A nanobody against a DUF4376 domain-containing protein

The target, a DUF4376 domain-containing protein from Rhizobiaceae: MDISKLVNSEDLFELNLAGPDTDELVGIRFMIRSAESDAVKRVVRQHSDKFLASRKKKLTASKVEAEYLDKAAASVASWDWGDHNWKGEKPECTFEKAREVLEEAAWIYDQVATASEDRANFTKSLAKGSAKP

The starting binder, a nanobody of 118 residues: QVQLVESGGGLVQAGGSLRLSCVVSGSVFSSNFMGWYRQAPGKQRELVAAIFSDGRTAYVDSVKGRFTISKDNAKKTVYLQMNSLKPEDTADYFCNLILPRRPPQFVWGQGTQVTVSS

Here is the predicted structure of the unmutated complex.
């Protein structure tokens, strides 16, 4: 295997949602981009550009929350709601709709953000550990 | 669970130098922003220097040209090189990162004391 290709931050990770406060899966699947992907990095850079351009260099909770919601929303490439709905429908996976879901459902946000930040989720073929079957 | 441990503080004469270190431990090193803050007795904690994931940095005016923030991602360590120290730099110095929680979780170390004598 070419070791230079072991980790690809543009690969998607399949997140099967667990319910709130449980390990039981609910039948909803999100396809997640790495926090190191170009799409996510662009969103993060937009927020740091605003901070660096600001005169006061003050970091508030609301600005940080907006950045992290935008970051998490950018990490959602697609979704499948299975037998479930969001507000009575199966919404199209857009940045705006993903941001809405993640803002209103902290239990989904936590899983999405964790999955996107875990570099191991974007490692090719060798899986965790280096042993082969 | 993320923890921050600062070191490198101490007593130094005015004009001297110190290098602070902040080691991040835990399962994931994942912050868009890391910062050094300081708090003098009777004052509010204030940002001193910040470094972003892309390597860009920011400083408060009172330390520009004297302090340099840097990081080593392999060692999960953020540094603050402090040169030309002044008595007014005397404070507790704190490392900070922010976890992507709802609400965002500001994680602080326990701090390291810097005392600059005249």
């Amino acid at each position: 295997m070419d070791i230079s290709k072991l980790v690809n931050s543009e690969d998607l990770f399949e997140l099967n949602l667990a319910g709130p406060d449980t390990d039981e899966l609910v039948g909803i699947r999100f396809m997640i981009r790495s926090a190191e992907s170009d799409a996510v990095k662009r969103v993060v850079r937009q927020h740091s550009d605003k901070f660096l351009a600001s005169r006061k260099k003050k970091l508030t909770a609301s600005k940080v929350e907006a950045e992290y919601l935008d970051k998490a929303a950018a990490s959602v490439a697609s979704w499948d709601w299975g037998d479930h709905n969001w507000k009575g429908e199966k919404p199209e996976c857009t940045f705006e709709k993903a941001r809405e879901v993640l803002e209103e459902a902290a239990w989904i946000y936590d899983q999405v953000a964790t999955a996107s930040e875990d570099r191991a989720n974007f490692t090719k073929s060798l899986a965790k550990g280096s042993a082969k079957p | 669970q993320v923890q921050l441990v600062e070191s490198g503080g101490g007593l130094v004469q005015a004009g001297g130098s110190l290098r602070l270190s902040c080691v991040v431990s835990g399962s994931v090193f994942s912050s868009n922003f890391m910062g050094w803050y300081r708090q003098a007795p009777g004052k509010q904690r204030e940002l001193v220097a910040a470094i972003f994931s892309d390597g860009r940095t920011a400083y408060v005016d009172s330390v520009k040209g004297r302090f340099t923030i840097s990081k080593d991602n392999a060692k999960k360590t953020v540094y603050l090189q402090m040169n030309s120290l002044k008595p007014e730099d005397t404070a507790d110095y704190f490392c900070n990162l922010i976890l992507p929680r709802r609400p965002p979780q500001f994680v602080w170390g326990q701090g390291t004391q810097v005392t600059v004598s005249s």

The site is mostly helical, with a loop contributing target Lys57 and Leu59. From the binder's CDR1, Asn32 hydrogen bonds to target Glu67 and Lys71, and Phe33 rests on target Leu59. From CDR2, Phe52 lies against target Ser48, Phe51 and Leu52, while Arg56 pairs with target Asp49. CDR3 covers target Val64, Glu65, Tyr68 and Tyr109, using Ile98, Pro100, Arg102 and Pro104.

Residues are numbered sequentially along each chain, without an antibody numbering scheme. All the structures and effects on binding described here are computed predictions, not laboratory measurements. Each candidate is made from, and compared with, the best design so far, called the incumbent.

1. F106I, in CDR3, is computed to be unfavorable. The original phenylalanine only grazes target Val64, yet with isoleucine the binder can no longer be placed reliably on the target. An aromatic ring may matter here for the shape of the loop, but there are no new contacts to check that against. The starting design remains the incumbent.

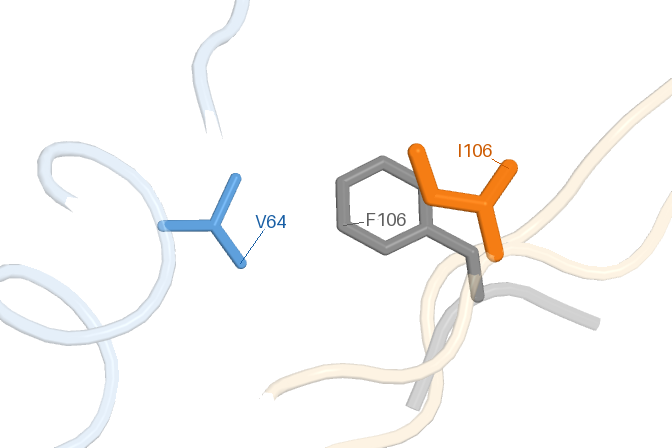
F106I beside target Val64, with the old side chain in gray, the new one in orange and the target in blue. Dashes in these pictures mark polar contacts in a single prediction; the text follows the consensus of the predictions, so the two can differ.

2. S30R, in CDR1, leaves predicted binding about the same. Serine makes a glancing contact with target Glu117, whereas the longer arginine lies against target Arg119. That adds packing but brings like charges together, and the effects may cancel. The edit is not kept.

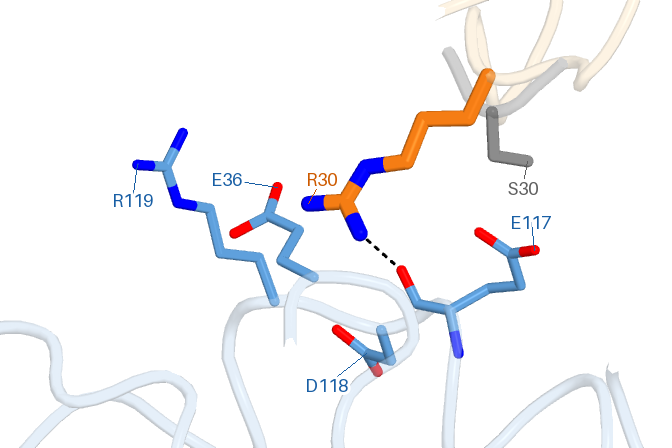
S30R with target Glu36, Glu117, Asp118 and Arg119.

3. S31F, also in CDR1, is predicted to be harmless but no improvement. The serine brushes target Tyr68, and the phenylalanine finds no lasting partner, so its hydrophobic surface apparently goes unused. Next door, binder Ser30 gains a hydrogen bond to target Glu117 with no evident benefit. The incumbent stays.

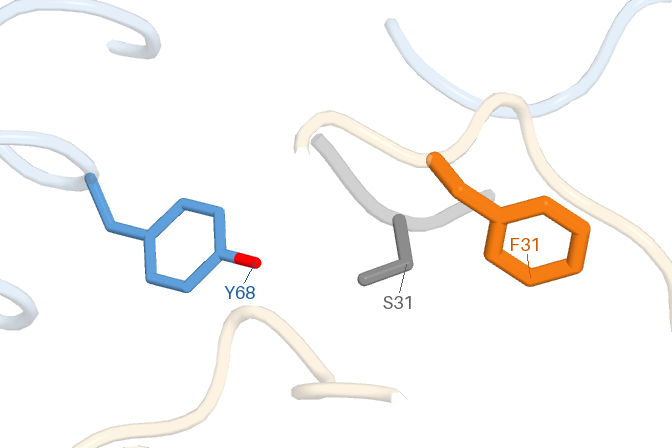
S31F with target Tyr68.

4. S30V is computed to be neutral. Valine skims target Glu117 just as serine does, and farther off binder Arg102 picks up packing against target Ala106. With serine, arginine and valine all faring alike, position 30 looks like a tolerant spot on the rim. Serine is retained.

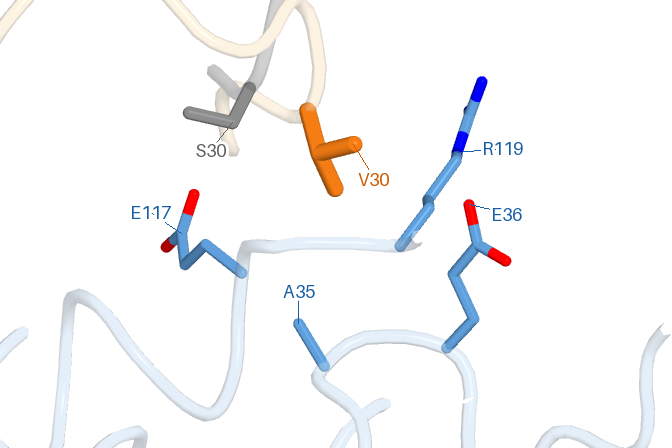
S30V with target Ala35, Glu36, Glu117 and Arg119.

5. With F52D, in CDR2, predicted binding is weaker. The phenylalanine covers target Ser48, Phe51 and Leu52, a largely nonpolar stretch of helix, and the aspartate candidate yields no dependable model of the complex. A short carboxylate is costly to strip of water and is probably a poor substitute for a ring on such a surface. The edit is dropped.

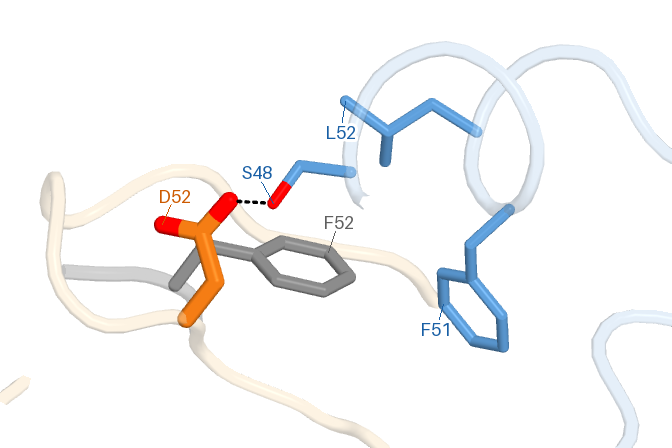
F52D with target Ser48, Phe51 and Leu52.

6. F33N, R56L and F106R, one edit in each CDR, are together predicted to be harmful. In the incumbent, Phe33 sits on target Leu59 and Phe106 just reaches target Val64. Binder Arg56 forms a salt bridge with target Asp49, hydrogen bonds to target Ser48 and lies along target Leu52. The edits make nonpolar positions polar and remove that charge pair, and the candidate's placement becomes uncertain. No single edit can be blamed, and none is kept.

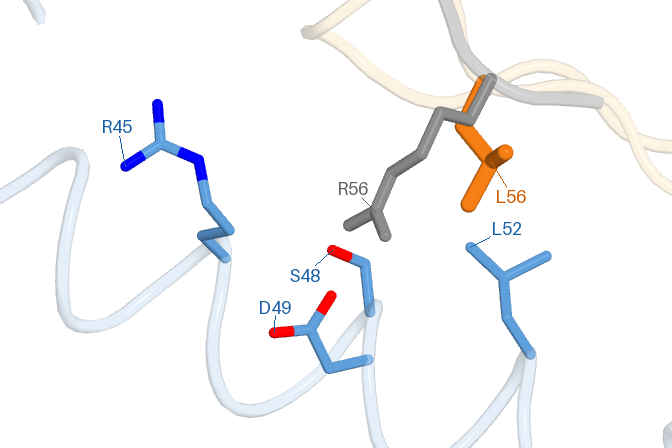
R56L, with the candidate laid onto the earlier design's pose, beside target Arg45, Ser48, Asp49 and Leu52.

7. N32A, S53P and P104W together leave predicted binding essentially unchanged. Ala32 gives up the asparagine's hydrogen bonds to target Glu67 and Lys71, and Pro53, like the serine before it, makes only light contact. Trp104 trades the proline's packing on target Val64 for Tyr68, Leu69 and Tyr109, while keeping Glu65. Elsewhere, the binder's Phe33 backbone bonds to target Tyr68 and its Asp54 engages target Val44 and Ser48, but its Phe52 leaves target Leu52 and its Arg102 loses the salt bridge to target Glu65. Gains and losses plausibly balance, and the incumbent stands.

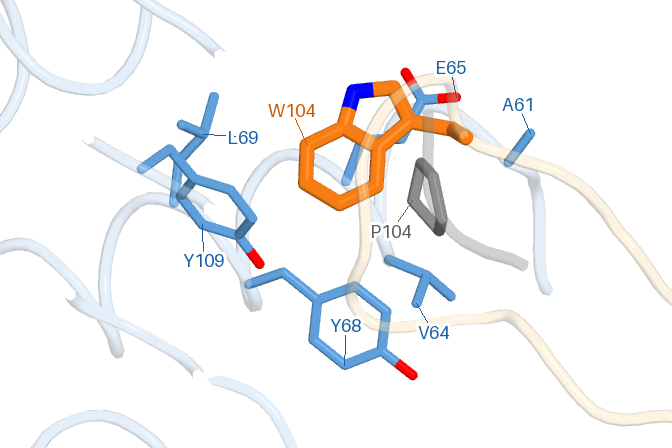
P104W with target Ala61, Val64, Glu65, Tyr68, Leu69 and Tyr109.

8. F106W is computed to be favorable. Where phenylalanine hardly reaches target Val64, tryptophan settles against Leu59 in the target's loop. The larger indole seems to span a gap to this hydrophobic residue, and the poor showing of isoleucine also fits a preference for a broad aromatic side chain. This candidate becomes the incumbent.

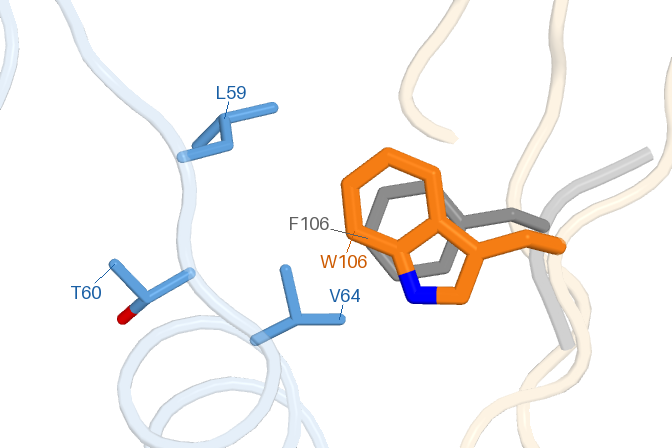
F106W with target Leu59, Thr60 and Val64.

9. F33P, in CDR1, is predicted to be harmful. The phenylalanine's contact with target Leu59 gives way to proline packing against target Tyr68. Proline offers less hydrophobic surface and restricts the backbone, and either could account for the loss. Phe33 stays in the incumbent.

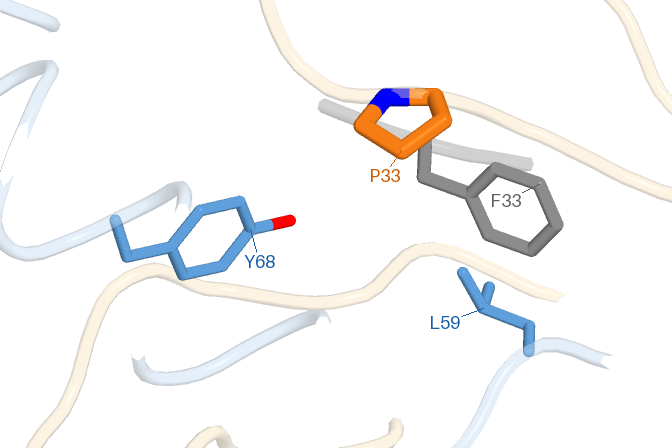
F33P with target Leu59 and Tyr68.

10. With F29K in CDR1 and L99I and R101H in CDR3, predicted binding is weaker. Phe29 has no consistent partner, and lysine there merely brushes target Thr114. Binder positions 99 and 101 stay in marginal contact with target Tyr68 and Tyr109, respectively. The contacts do not explain the result, and the edits are discarded.

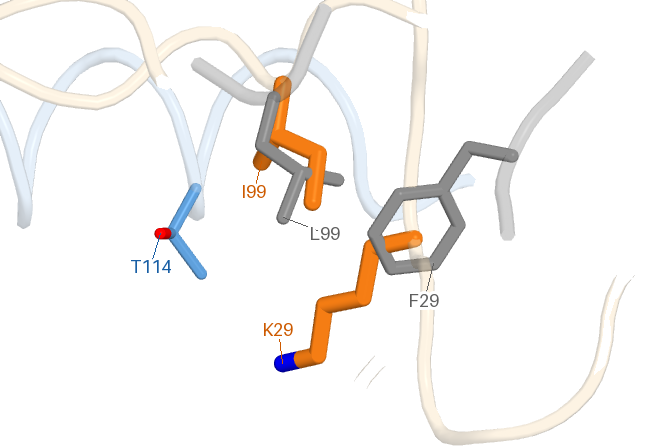
F29K and L99I, with the old binder laid onto the new pose and target Thr114 drawn.

11. R101G, in CDR3, is predicted to be very helpful. The arginine scarcely meets target Tyr109, whereas glycine hydrogen bonds to it through the backbone, taking over from binder Pro100. Binder Arg102 meanwhile loses its salt bridge to target Glu65 and its packing on target Leu69, so the contacts alone do not account for so large a gain. Glycine can adopt backbone angles that other residues disfavor, which may let the loop sit with less strain. The new incumbent carries F106W and R101G.

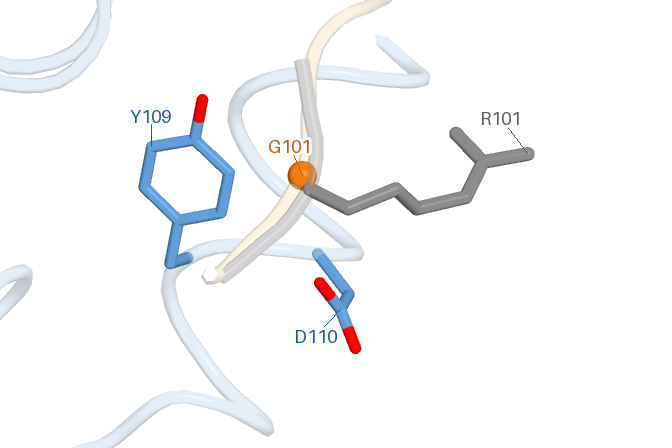
R101G with target Tyr109 and Asp110.

12. F29V, F52D and R56S are together computed to be strongly unfavorable. Position 29 makes no stable contact before or after. Asp52 hydrogen bonds to target Ser48 and touches target Val44, but it abandons target Phe51 and Leu52 and puts its negative charge near target Glu67. Ser56 only grazes target Ser48, giving up the arginine's salt bridge to target Asp49 and packing on target Leu52, though also its closeness to the like-charged target Arg45. CDR1 contacts rearrange as well. Uncovering the hydrophobic patch is a likely cause, since F52D is also unfavorable alone, but R56S may contribute. The incumbent is unchanged.

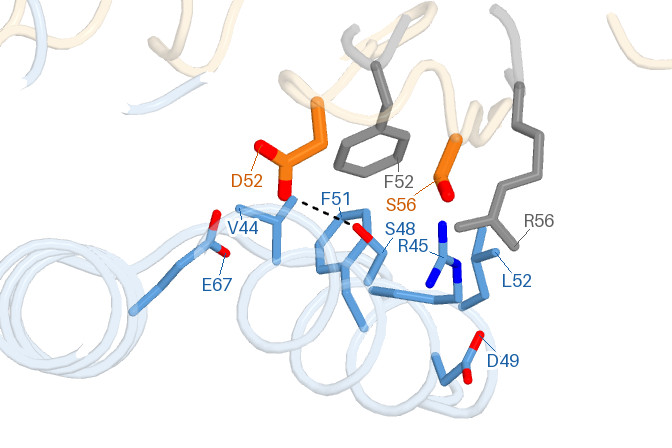
F52D and R56S with target Val44, Arg45, Ser48, Asp49, Phe51, Leu52 and Glu67.

13. N32F, in CDR1, makes predicted binding much weaker. Asparagine lies against target Val44 and hydrogen bonds to target Glu67 and Lys71, while phenylalanine, unable to make those bonds, rests on target Glu117 instead. Among other shifts, binder Asp54 loses a salt bridge to target Arg45 and binder Ser30 its bond to target Glu117. Alanine is tolerated here in candidate 7, albeit with other edits, so the trouble may be a bulky ring among charged residues more than the missing amide. Asn32 is retained.

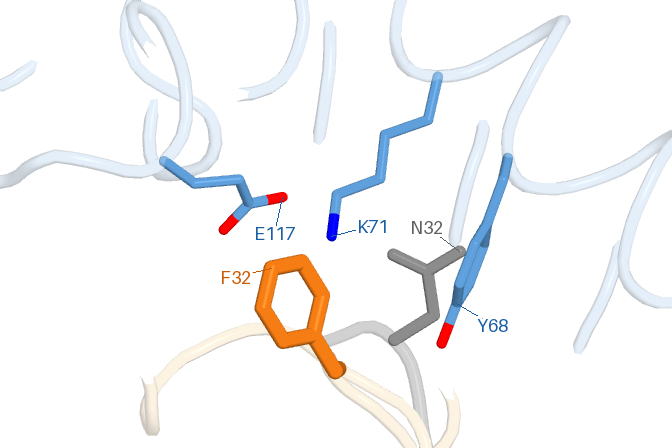
N32F, with the old binder laid onto the new pose, beside target Tyr68, Lys71 and Glu117.

14. F33L is predicted to be very harmful. The residue moves from target Leu59 to target Tyr68, where leucine makes both a packing contact and a backbone hydrogen bond, and binder Ala58 gains contact with target Phe51. In exchange, binder Asn32 lets go of target Val44 and Glu67, and binder Ser30 of target Glu117. In this sequence, the rearrangement of CDR1 appears to cost more than it returns. The candidate is set aside.

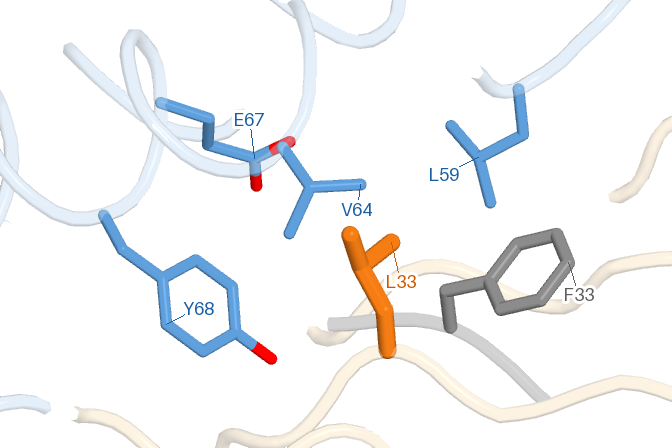
F33L with target Leu59, Val64, Glu67 and Tyr68.

15. With F33L, F52L and Q105E together, predicted binding is stronger. Leu33 again leaves target Leu59 for Tyr68, but now also lies against target Val64. The binder's Leu52 keeps the phenylalanine's partners, target Ser48, Phe51 and Leu52, and position 105 has no persistent contact in either form. Binder Ser30 and Asn32 suffer the same losses as in candidate 14, but this time binder Ser31 hydrogen bonds to target Lys71 and Glu117, and binder Ser53 to target Glu67. Since F33L alone does so badly, the outcome depends on one or both of its companions. Perhaps the smaller side chain at 52 lets the loops settle differently, although its effect cannot be separated from that of Q105E. All three edits pass into the incumbent.

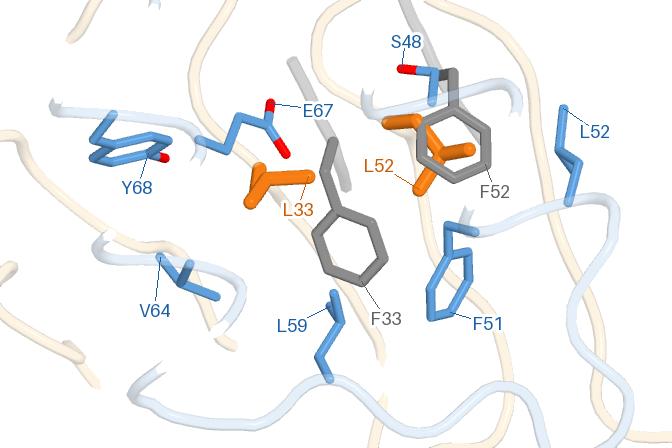
F52L and F33L with target Ser48, Phe51, Leu52, Leu59, Val64, Glu67 and Tyr68.

16. F29Y, D54M and A58E are computed to be highly unfavorable as a set. Tyr29 rests on target Glu117, as Phe29 now does. Met54 exchanges the aspartate's hydrogen bond to target Ser48 for packing on target Lys41, Val44 and Arg45. Glu58 keeps the alanine's contact with target Phe51 and adds target Leu52 and a salt bridge to target Lys57. Across the interface, however, binder Ile98 and Pro104 both stop packing against target Tyr68. The longer CDR2 side chains may tilt the binder and loosen CDR3, though no edit is isolated. None is carried forward.

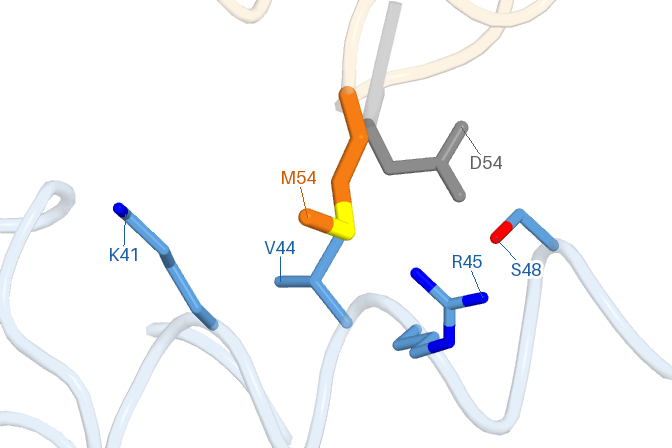
D54M with target Lys41, Val44, Arg45 and Ser48.

17. I98R, in CDR3, gives far weaker predicted binding. Arginine preserves the contact with target Val64 and the backbone hydrogen bond to target Tyr68, but loses the isoleucine's packing against that tyrosine. Binder Trp106 also comes away from target Val64. A long, charged side chain seems ill suited to this hydrophobic center, and Ile98 stays.

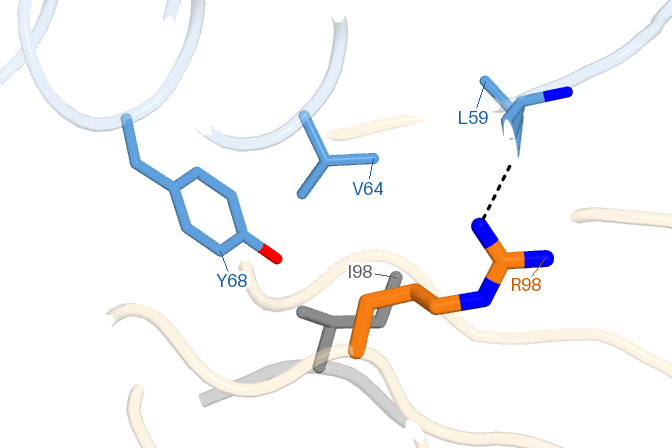
I98R with target Leu59, Val64 and Tyr68.

18. S53N, A58Y and G101L are jointly predicted to be very harmful. Asn53 loses the serine's hydrogen bond to target Glu67, and Tyr58 lies on target Lys57 instead of Phe51. Leu101 finds no regular partner, where glycine lightly touches target Tyr109 and Asp110. Binder Asn32 regains target Glu67, but binder Ser31 loses its bonds to target Lys71 and Glu117, and binder Leu33 swaps target Val64 for Phe51. Every edit enlarges a small residue. Candidate 11 makes the loss of glycine a reasonable suspect, without proving it responsible. The incumbent holds.

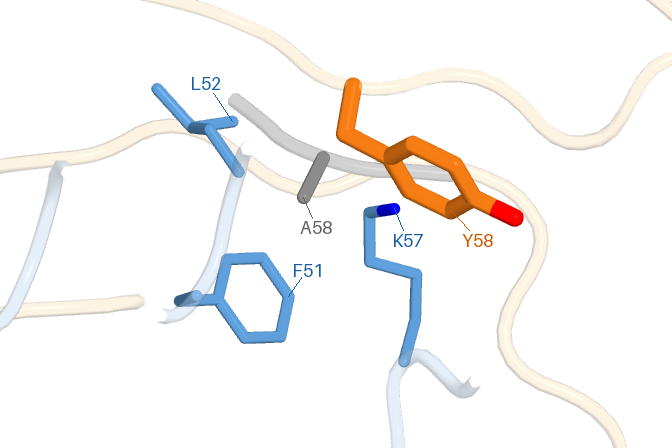
A58Y with target Phe51, Leu52 and Lys57.

The best design overall is candidate 15, which carries F33L, F52L, R101G, Q105E and F106W. Its predicted binding is far stronger than that of the starting nanobody, and its interface is modelled with confidence.

Its sequence is: QVQLVESGGGLVQAGGSLRLSCVVSGSVFSSNLMGWYRQAPGKQRELVAAILSDGRTAYVDSVKGRFTISKDNAKKTVYLQMNSLKPEDTADYFCNLILPGRPPEWVWGQGTQVTVSS

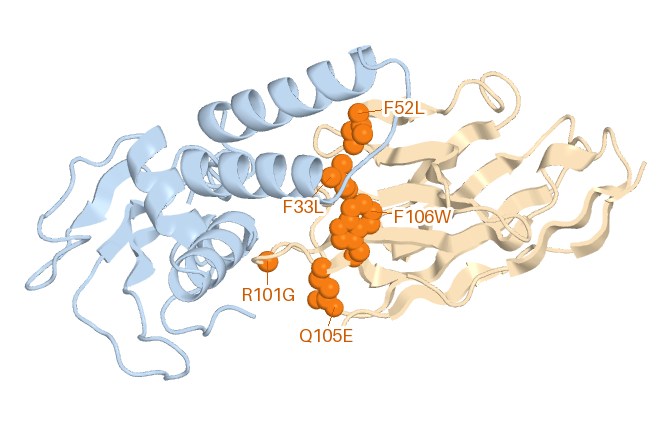
The whole final complex, with the target in pale blue, the binder in pale orange and the side chains that differ from the start as orange spheres.

Against this target, the predictions favor hydrophobic cover for target Val64 and Tyr68, supplied by binder Ile98, Pro104 and Leu33, with the backbones of residues 33 and 98 hydrogen bonding to the tyrosine. Leucine at 33 is favored only in the company of F52L and Q105E, and without them phenylalanine does much better. Binder position 106 is best served by a large aromatic, with tryptophan spanning target Leu59, Thr60 and Val64. Position 52 calls for a nonpolar side chain, leucine or phenylalanine, over target Phe51 and Leu52.

Around that center, the favored design uses polar side chains. Binder Ser31 bonds to target Lys71 and Glu117, binder Ser53 to target Glu67 and binder Asp54 to target Ser48, while the binder's Arg56 and Arg102 pair with target Asp49 and Glu65. The individual worth of these bonds is untested. Glycine is strongly preferred at binder position 101, where CDR3 passes target Tyr109.

The predictions argue against aspartate at binder position 52, arginine at 98, isoleucine at 106, proline at 33 and a bulky ring at 32. Enlarging positions 53, 54 and 58 also looks risky, though that evidence comes only from combined edits, and the larger side chains tried at 30 and 31 bring nothing. Extra contacts at the rim do not appear to make up for looser packing on target Val64 and Tyr68.